Client: How does a small helical binder grip a patch of hydrophobic side chains bordered by charged and polar ones? That is the problem at this site on ATP synthase subunit delta from Pseudomonadota.

The target sequence is: MQENTTLARPYAVAAFEQARDEGKLKDWSAMLRVLSQVVSDPQMQIILDNPRLNSKTLMDIVFDVCGNYLSDYGKNFVKVLVNTRRLTLASHIYVLFEEKRMNAEGIAEVEVVSAYLLEPAQQQKIADAMGKRLGKKIEISTRIDKSLIGGAVIRAGDSVIDASIRGRLKHLGSTLAE

The starting 69-residue minibinder is: SEELKAREALLEEELKEALKQRPGESDAEYGPRVMFVAHQLMLVAKQLGDAAAQQRYFETWMQGLEAAL

Structure prediction before any mutation:
């Protein structure tokens, strides 16, 4: 049984190559985000799980819900997903597309996990410092994690800067082991 | 409050010590250690309503981040 990410990859590559050829990476990002949201809706999941629903009816439903957000190429992409029975992979396709878009646009996503909310000006200073060091445009996302008793964790791809209480305890452990 | 001011004073002493990079301590260990103490001071300053102090502690936090990068 194949992983959903593995099944989604060819469609994400195809969408990316079309978007790149059109010069419309951001427009495709927005279309795929909307499609992902529609497919993830619980009522839509019930419809998608119905094996007796034919492809034309499914296409009509999807286009009625979100067709105003889709270009002609976007509509053709949805038709391909419906006809190959891969529409349920829309969220995986979106994630993989975004990875390729960010690489192509020279964007690094940086997540800041903290016990409290950082001010927008503080987020911008973090983005500027990381952008200068990484040589990339930075998109900051934030997540509040109340289980962090104190401090912050900054994640940039595989790199982690752990300035949380866990890092403090690790330091104390090293000091005591001396 | 007086309790918060006392906590701030204790954390400032901890920050002075944290800013001293230890023998054999990598930048990747040093930066987060400074960031943690500075972050606690930012919280205390916010609770005290001291925006100027909060900004100064954030700049120290940024110094720790830049060391870790």
């Amino acid at each position: 049984m194949q992983e959903n990410t593995t099944l989604a990859r060819p469609y994400a590559v195809a969408a990316f190559e079309q978007a790149r050829d059109e010069g419309k990476l951001k427009d495709w990002s927005a279309m795929l985000r909307v499609l992902s949201q529609v497919v993830s809706d619980p009522q839509m999941q019930i419809i998608l799980d119905n094996p007796r629903l034919n492809s034309k009816t499914l296409m009509d439903i999807v286009f009625d819900v979100c067709g105003n957000y889709l270009s002609d190429y976007g509509k053709n992409f949805v038709k391909v997903l419906v006809n190959t029975r891969r529409l349920t992979l829309a969220s995986h396709i979106y994630v993989l597309f975004e990875e390729k878009r960010m690489n192509a646009e020279g964007i690094a996503e940086v997540e800041v996990v903290s016990a409290y909310l950082l001010e927008p000006a503080q987020q911008q200073k973090i983005a500027d410092a990381m952008g200068k060091r990484l040589g990339k445009k930075i998109e900051i996302s934030t997540r509040i994690d109340k289980s962090l008793i104190g401090g912050a964790v900054i994640r940039a791809g595989d790199s982690v800067i752990d300035a949380s209480i866990r890092g403090r305890l690790k330091h104390l452990g090293s000091t005591l082991a001396e | 409050s007086e309790e918060l001011k006392a906590r701030e004073a204790l954390l400032e002493e901890e920050l002075k010590e944290a800013l001293k990079q230890r023998p054999g301590e990598s930048d990747a260990e040093y930066g987060p250690r400074v960031m943690f103490v500075a972050h606690q001071l930012m919280l205390v300053a916010k609770q005290l309503g001291d925006a100027a102090a909060q900004q100064r502690y954030f700049e120290t936090w940024m110094q720790g981040l830049e060391a870790a990068l």

Consultant: It has to cover the oily surface without burying polar groups that lack partners. The starting design does this mainly with helices 2 and 3. All structures and outcomes here are computed, so experiments might tell a different story. I mark the target's residues as such; the rest are the binder's.

Client: What does L43->H + Q54->N do? L43 on helix 2 grazes target Y116, and Q54 on helix 3 grazes target Q122.

Consultant: The variant ranks higher and becomes the running best. H43 rests against target Y116, N54 hydrogen-bonds to target Q122, and F58 reaches target I126. H39 also gains a hydrogen bond to target S114, and K46 a salt bridge to target E119. Better pairing along the polar rim probably helps.

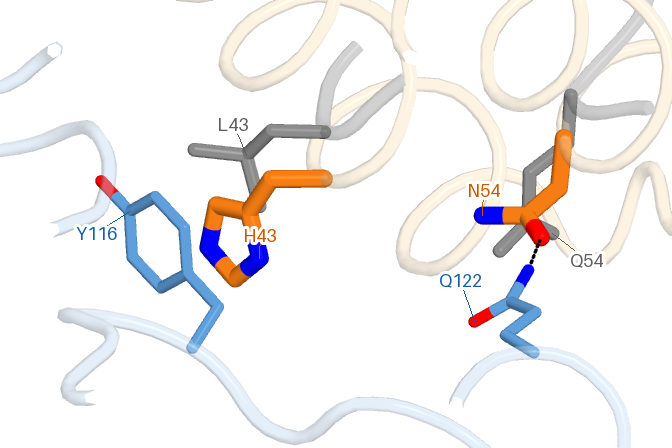
L43->H + Q54->N beside target Y116 and Q122, with old side chains gray, new ones orange and target residues blue. The close-ups each come from a single predicted structure, whose polar contacts are dashed; the text follows the consensus of the predictions, so the two can differ.

Client: And F58->M + L65->G? On helix 3, F58 lies against target Q122, K125 and I126, and L65 against target I154.

Consultant: The predicted effect is strongly negative, and the model cannot place the binder reliably. Losing the ring and the leucine side chain plausibly removes hydrophobic cover, while glycine may loosen the helix.

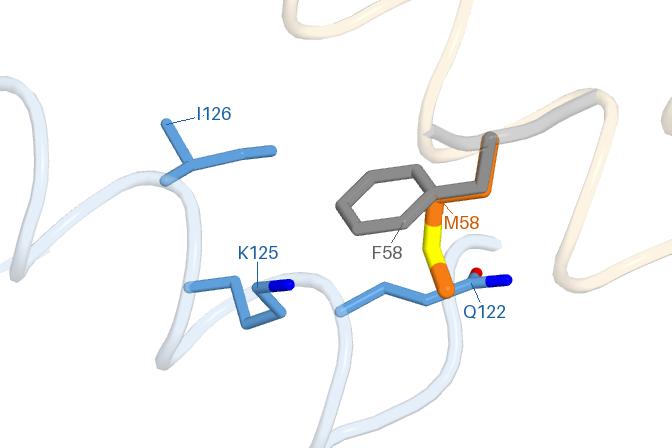
F58->M, laid onto the earlier design's pose, near target Q122, K125 and I126.

Client: What about M42->Y + Q55->F + L69->I? M42 skims target L118 and Q122, and Q55 skims the latter. The terminal L69 contacts target M130, R133 and I161, with a backbone hydrogen bond to that arginine.

Consultant: This ranks far lower, with no dependable binding geometry. Two new aromatic rings might crowd the area around target Q122, but there are no contacts to confirm it.

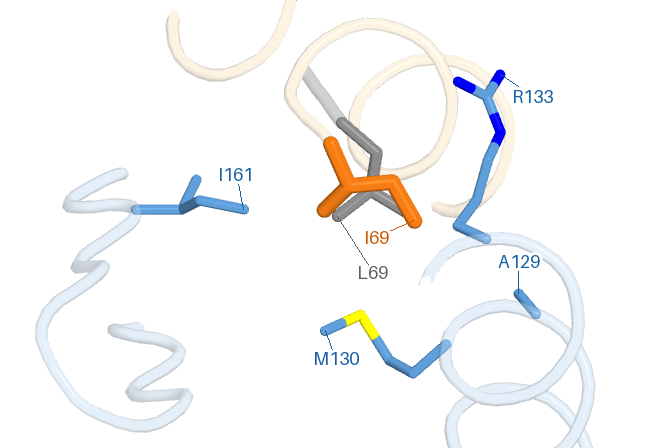
L69->I among target A129, M130, R133 and I161.

Client: How does M35->G + F36->L + Q55->A fare? On helix 2, M35 covers target I161 and A163, and F36 meets target S164 and I165. Q55 only brushes target Q122.

Consultant: The modelled interface deteriorates sharply. L36 spans target A163, S164, I165 and R168, but G35 and A55 hold no lasting contact. I suspect the lost methionine packing, which a new salt bridge from E59 to target K125 apparently cannot offset.

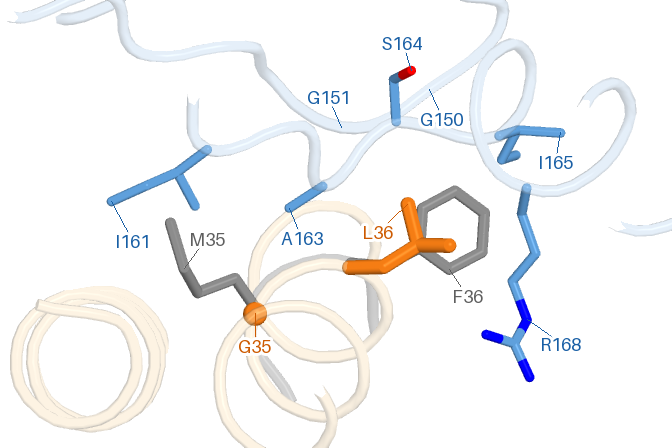
F36->L + M35->G facing target I161, A163, S164, I165 and R168.

Client: What of K5->E + H43->L? K5 on helix 1 has no stable target contact, and H43 leans on target Y116.

Consultant: The ranking is essentially unchanged, so the running best stays. Leucine also packs against that tyrosine, which hints that N54 matters more than H43 in the earlier gain.

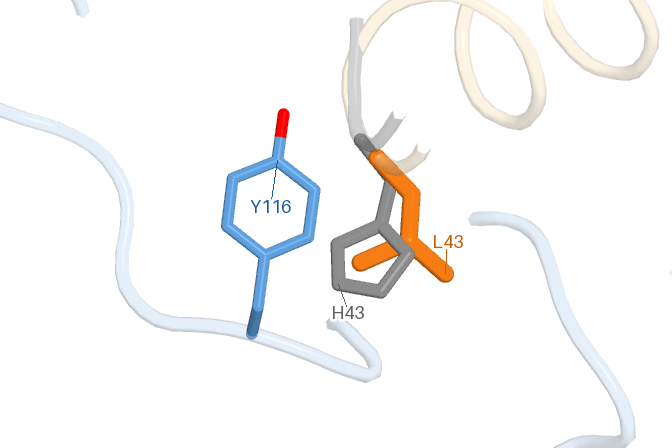
H43->L next to target Y116.

Client: Take M42->V + F58->N. M42 lightly touches target L118 and Q122, while F58 covers target Q122, K125 and I126.

Consultant: By the model, this variant is much less likely to bind, and its placement is uncertain. A short, polar asparagine is probably a poor substitute for a ring lying across isoleucine and the hydrocarbon part of lysine.

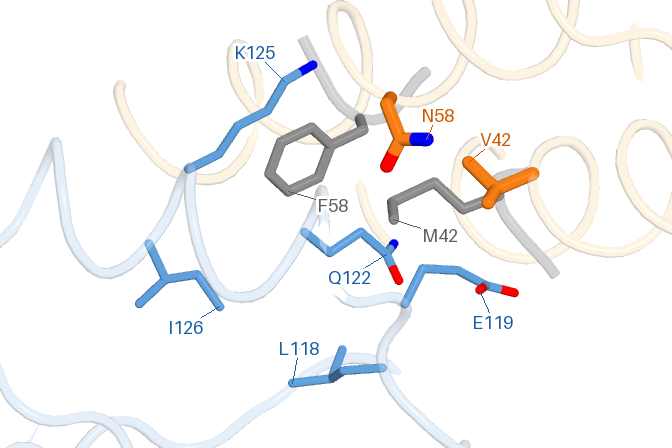
F58->N + M42->V near target L118, Q122, K125 and I126.

Client: And F36->Q + L69->I? F36 sits on target S164 and I165, and L69 on target M130, R133 and I161.

Consultant: The predicted effect is neutral, and neither mutation is kept. Q36 meets target I165 and R168, while I69 retains the packing without the backbone hydrogen bond. Position 36 seems not to need a ring. Isoleucine looks tolerable at 69, so suspicion for the earlier drop falls on Y42 or F55.

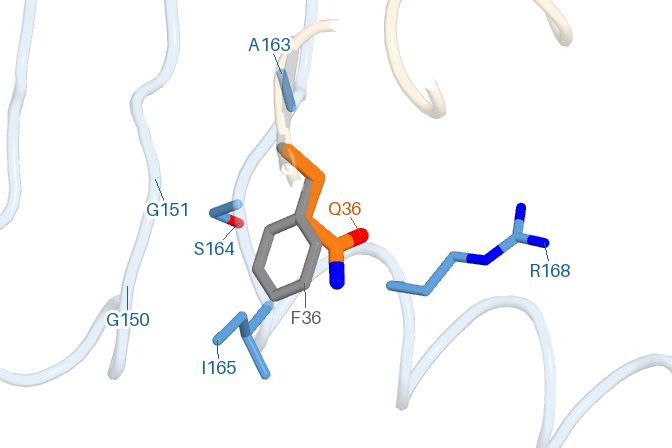
F36->Q beside target S164, I165 and R168.

Client: What happens with F58->S + L69->W? F58 contacts target Q122, K125 and I126; L69 contacts target M130, R133 and I161.

Consultant: The pair is predicted to diminish binding greatly, and no trustworthy arrangement emerges. Serine offers little of the ring's surface, and tryptophan may be too bulky, though their effects cannot be separated.

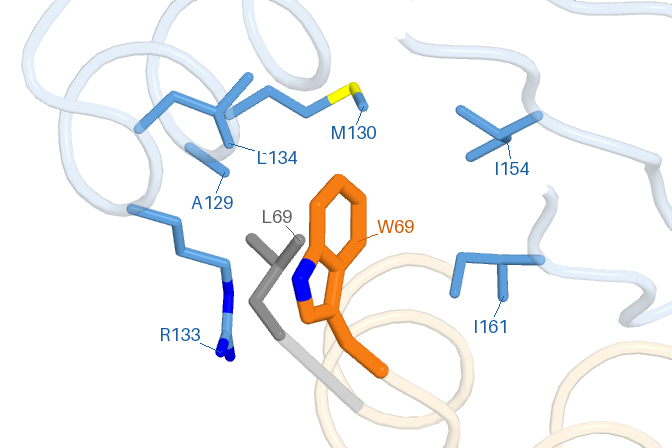
L69->W among target M130, R133, I154 and I161.

Client: How about F36->A + H39->L? F36 touches target S164 and I165. H39 lies against target Y116 and G151, hydrogen-bonding to target S114 and the glycine's backbone.

Consultant: It ranks about level and is not adopted. L39 gives up the hydrogen bonds but fits against target Y116, G151 and A152. A36 hardly reaches target A163, while Q40 picks up target I165. The new packing may compensate for what is lost.

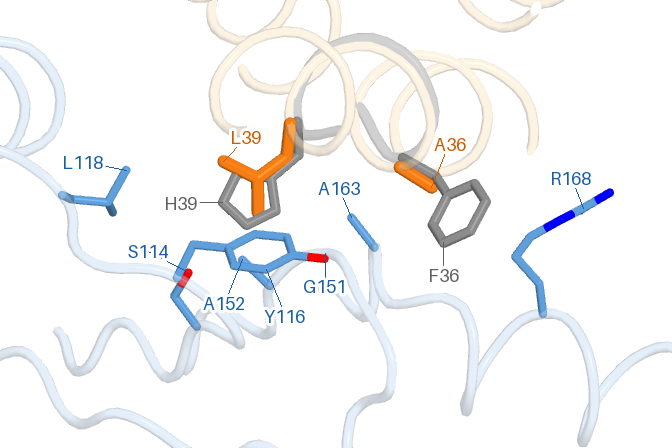
H39->L + F36->A with target S114, Y116, G151, A152 and A163.

Client: Consider F58->W + E66->L + L69->A. F58 rests on target Q122, K125 and I126, E66 grazes target A129 and R133, and L69 covers target M130, R133 and I161.

Consultant: The ranking falls steeply, and the binder has no convincing position. Tryptophan may not fit where phenylalanine does, or alanine may leave the patch around target M130 exposed.

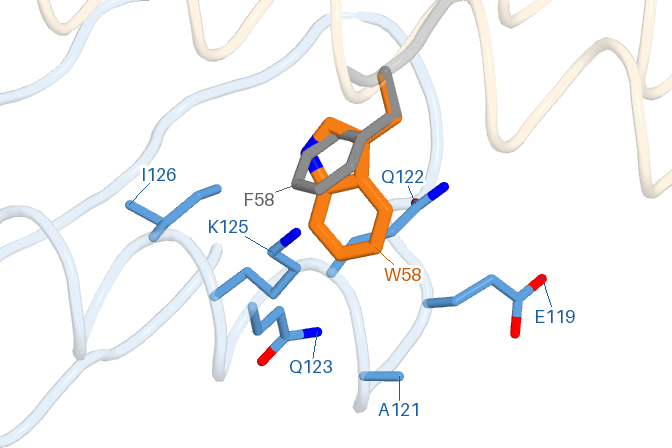
F58->W, superimposed on the earlier design's pose, near target Q122, K125 and I126.

Client: What does P32->Y + W61->L give? P32 on helix 2 touches target A163, and W61 on helix 3 spans target I126 and I154.

Consultant: A large negative effect is predicted. Y32 meets target I161, A68 loses that same contact, and L61 does not consistently reach the target. Leucine may be too small here, and tyrosine may displace the end of helix 3.

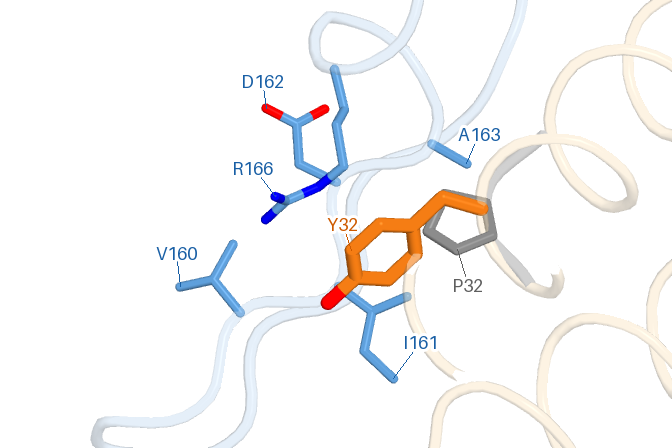
P32->Y beside target I161, D162 and A163.

Client: And P32->D + E66->W? P32 sits against target A163, while E66 just reaches target A129 and R133.

Consultant: This variant ranks much lower, with its docking unresolved. Aspartate near target D162 could be repelled, but the bulky W66 could also be responsible.

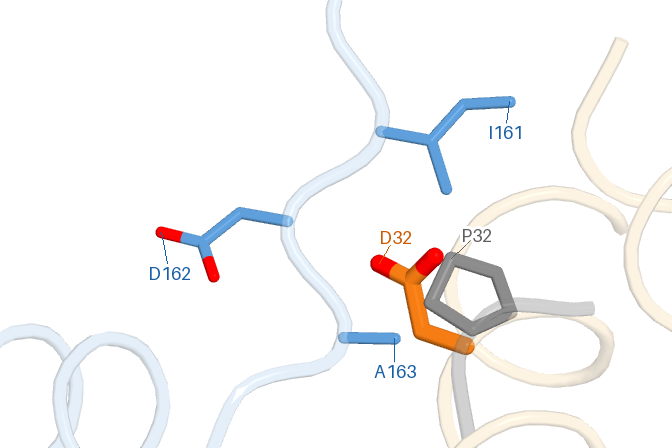
P32->D near target I161, D162 and A163.

Client: What about Q55->R + F58->V? Q55 brushes target Q122, and F58 covers target Q122, K125 and I126.

Consultant: Binding becomes far less likely, by the model, which finds no reliable fit. Valine is short and ill suited to helices, and arginine adds positive charge near target K125, so either may contribute.

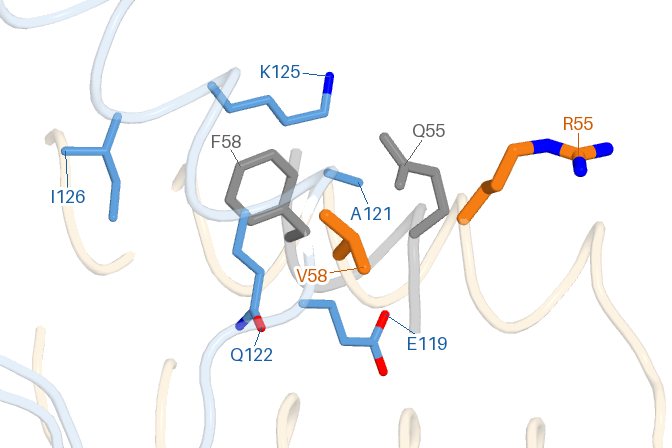
F58->V + Q55->R facing target E119, Q122, K125 and I126.

Client: How does H43->D + A68->W compare? H43 contacts target Y116, and A68, at the end of helix 3, contacts target I161.

Consultant: It ranks lower. Both new residues keep those partners, and P32 also reaches target I161, but L69 loses that isoleucine and gains target A129. Tryptophan may be nudging the terminal leucine aside, although aspartate could also be a poorer neighbor for tyrosine.

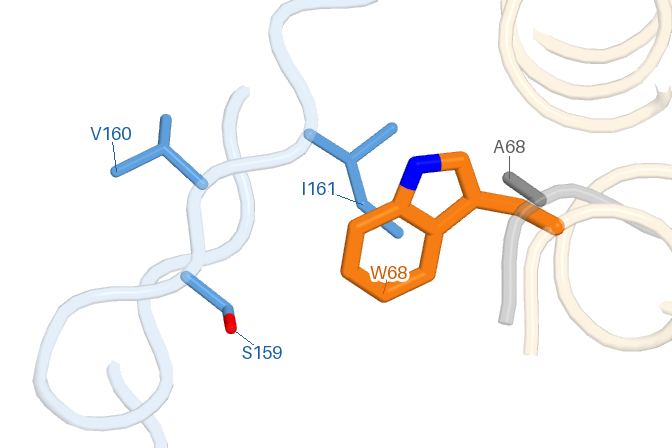
A68->W beside target S159, V160 and I161.

Client: What of F36->M + A51->P + W61->F? F36 meets target S164 and I165, A51 has no persistent target contact, and W61 lies on target I126 and I154.

Consultant: The modelled interface improves, and all three mutations enter the running best. M36 extends across target A163, S164, I165 and R168, F61 keeps target I126, and P51 stays off the interface. Q40, L65 and L69 gain target I165, I126 and A129, respectively. A flexible chain at 36 and a smaller ring at 61 may let the helices settle more snugly.

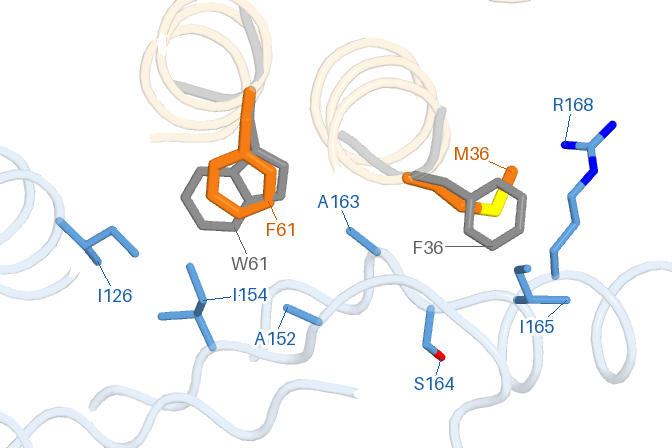
F36->M + W61->F with target I126, I154, A163, S164, I165 and R168.

Client: And R33->P + F61->W? R33 on helix 2 skims target R168, and F61 rests on target I126.

Consultant: These are predicted to diminish binding. P33 still skims the arginine and W61 regains target I154, but H39, L65 and L69 lose target Y116, I126 and A129, respectively. That fits the idea that the larger ring props the binder away, though proline could also distort helix 2.

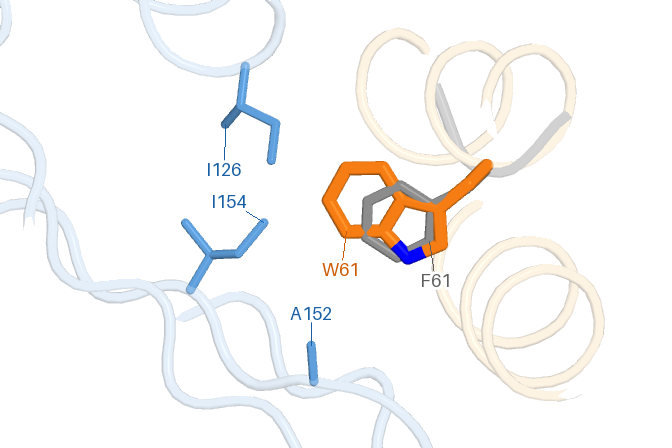
F61->W near target I126, A152 and I154.

Client: What happens with M36->L + E66->K + L69->F? M36 covers target A163, S164, I165 and R168, E66 grazes target A129, and L69 contacts target A129, M130, R133 and I161.

Consultant: The ranking hardly moves, so the running best stands. Each replacement keeps those neighbors, although the backbone hydrogen bond at 69 disappears and Q40 leaves target I165. Positions 36 and 69 appear to accept different hydrophobic shapes.

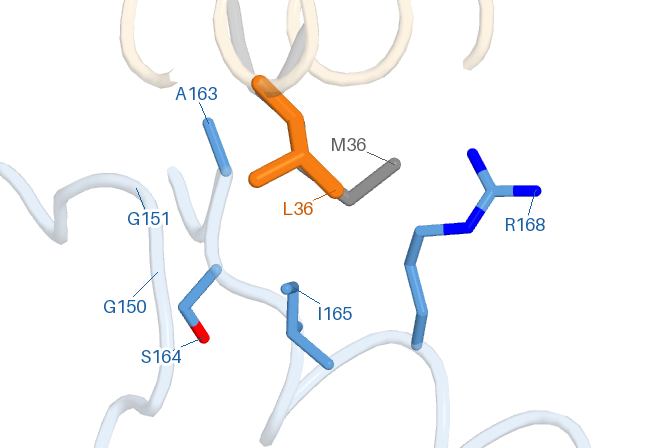
M36->L against target A163, S164, I165 and R168.

Client: How about F58->Q + L65->M + L69->Y? F58 touches target Q122, K125 and I126; L65 touches target I126 and I154; L69 touches target A129, M130, R133 and I161.

Consultant: The modelled interface deteriorates severely. Q58 keeps target Q122 and hydrogen-bonds to target K125 but loses target I126, and N54 loses its hydrogen bond. M65 adds target M130, while Y69 gives up target A129. The new polar contact seemingly cannot replace the ring's packing, though the other mutations may share the blame.

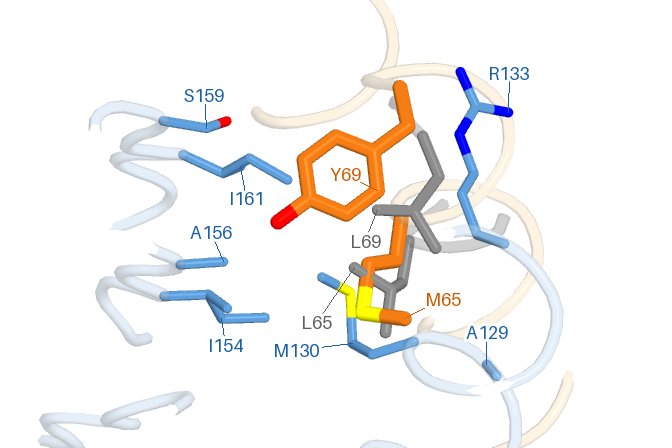
L69->Y + L65->M among target A129, M130, R133, I154 and I161.

Client: Which design comes out best overall?

Consultant: The one carrying F36->M + L43->H + A51->P + Q54->N + W61->F. It ranks far higher than the start, with a confidently predicted interface.

Its sequence is: SEELKAREALLEEELKEALKQRPGESDAEYGPRVMMVAHQLMHVAKQLGDPAANQRYFETFMQGLEAAL

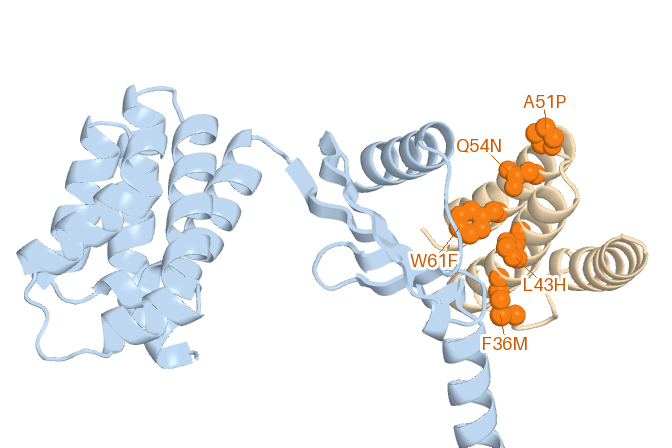
The whole final complex, with the target pale blue, the binder pale orange and side chains that differ from the start as orange spheres.

Client: So what does this target want from a binder?

Consultant: The predictions favor a closely fitted hydrophobic face. F58, F61, M62 and L65 gather around target I126, while M35, A68 and L69 cover target I161. Phenylalanine at 58 has the strongest case: every variant replacing it ranks far lower, although none changes it alone. At 61, phenylalanine looks preferable to tryptophan or leucine.

At the rim, the favored design pairs N54 with target Q122, K46 with target E119, and H39 with target S114. There is apparent latitude for leucine at 39 or 43, varied side chains at 36, and isoleucine or phenylalanine at 69.

Judging from combined mutations, the predictions argue against glycine in place of M35 or L65, against replacing P32, and against bulky aromatics at 42, 55, 66 or 68. They favor keeping the hydrophobic center covered, with polar partners around its edge.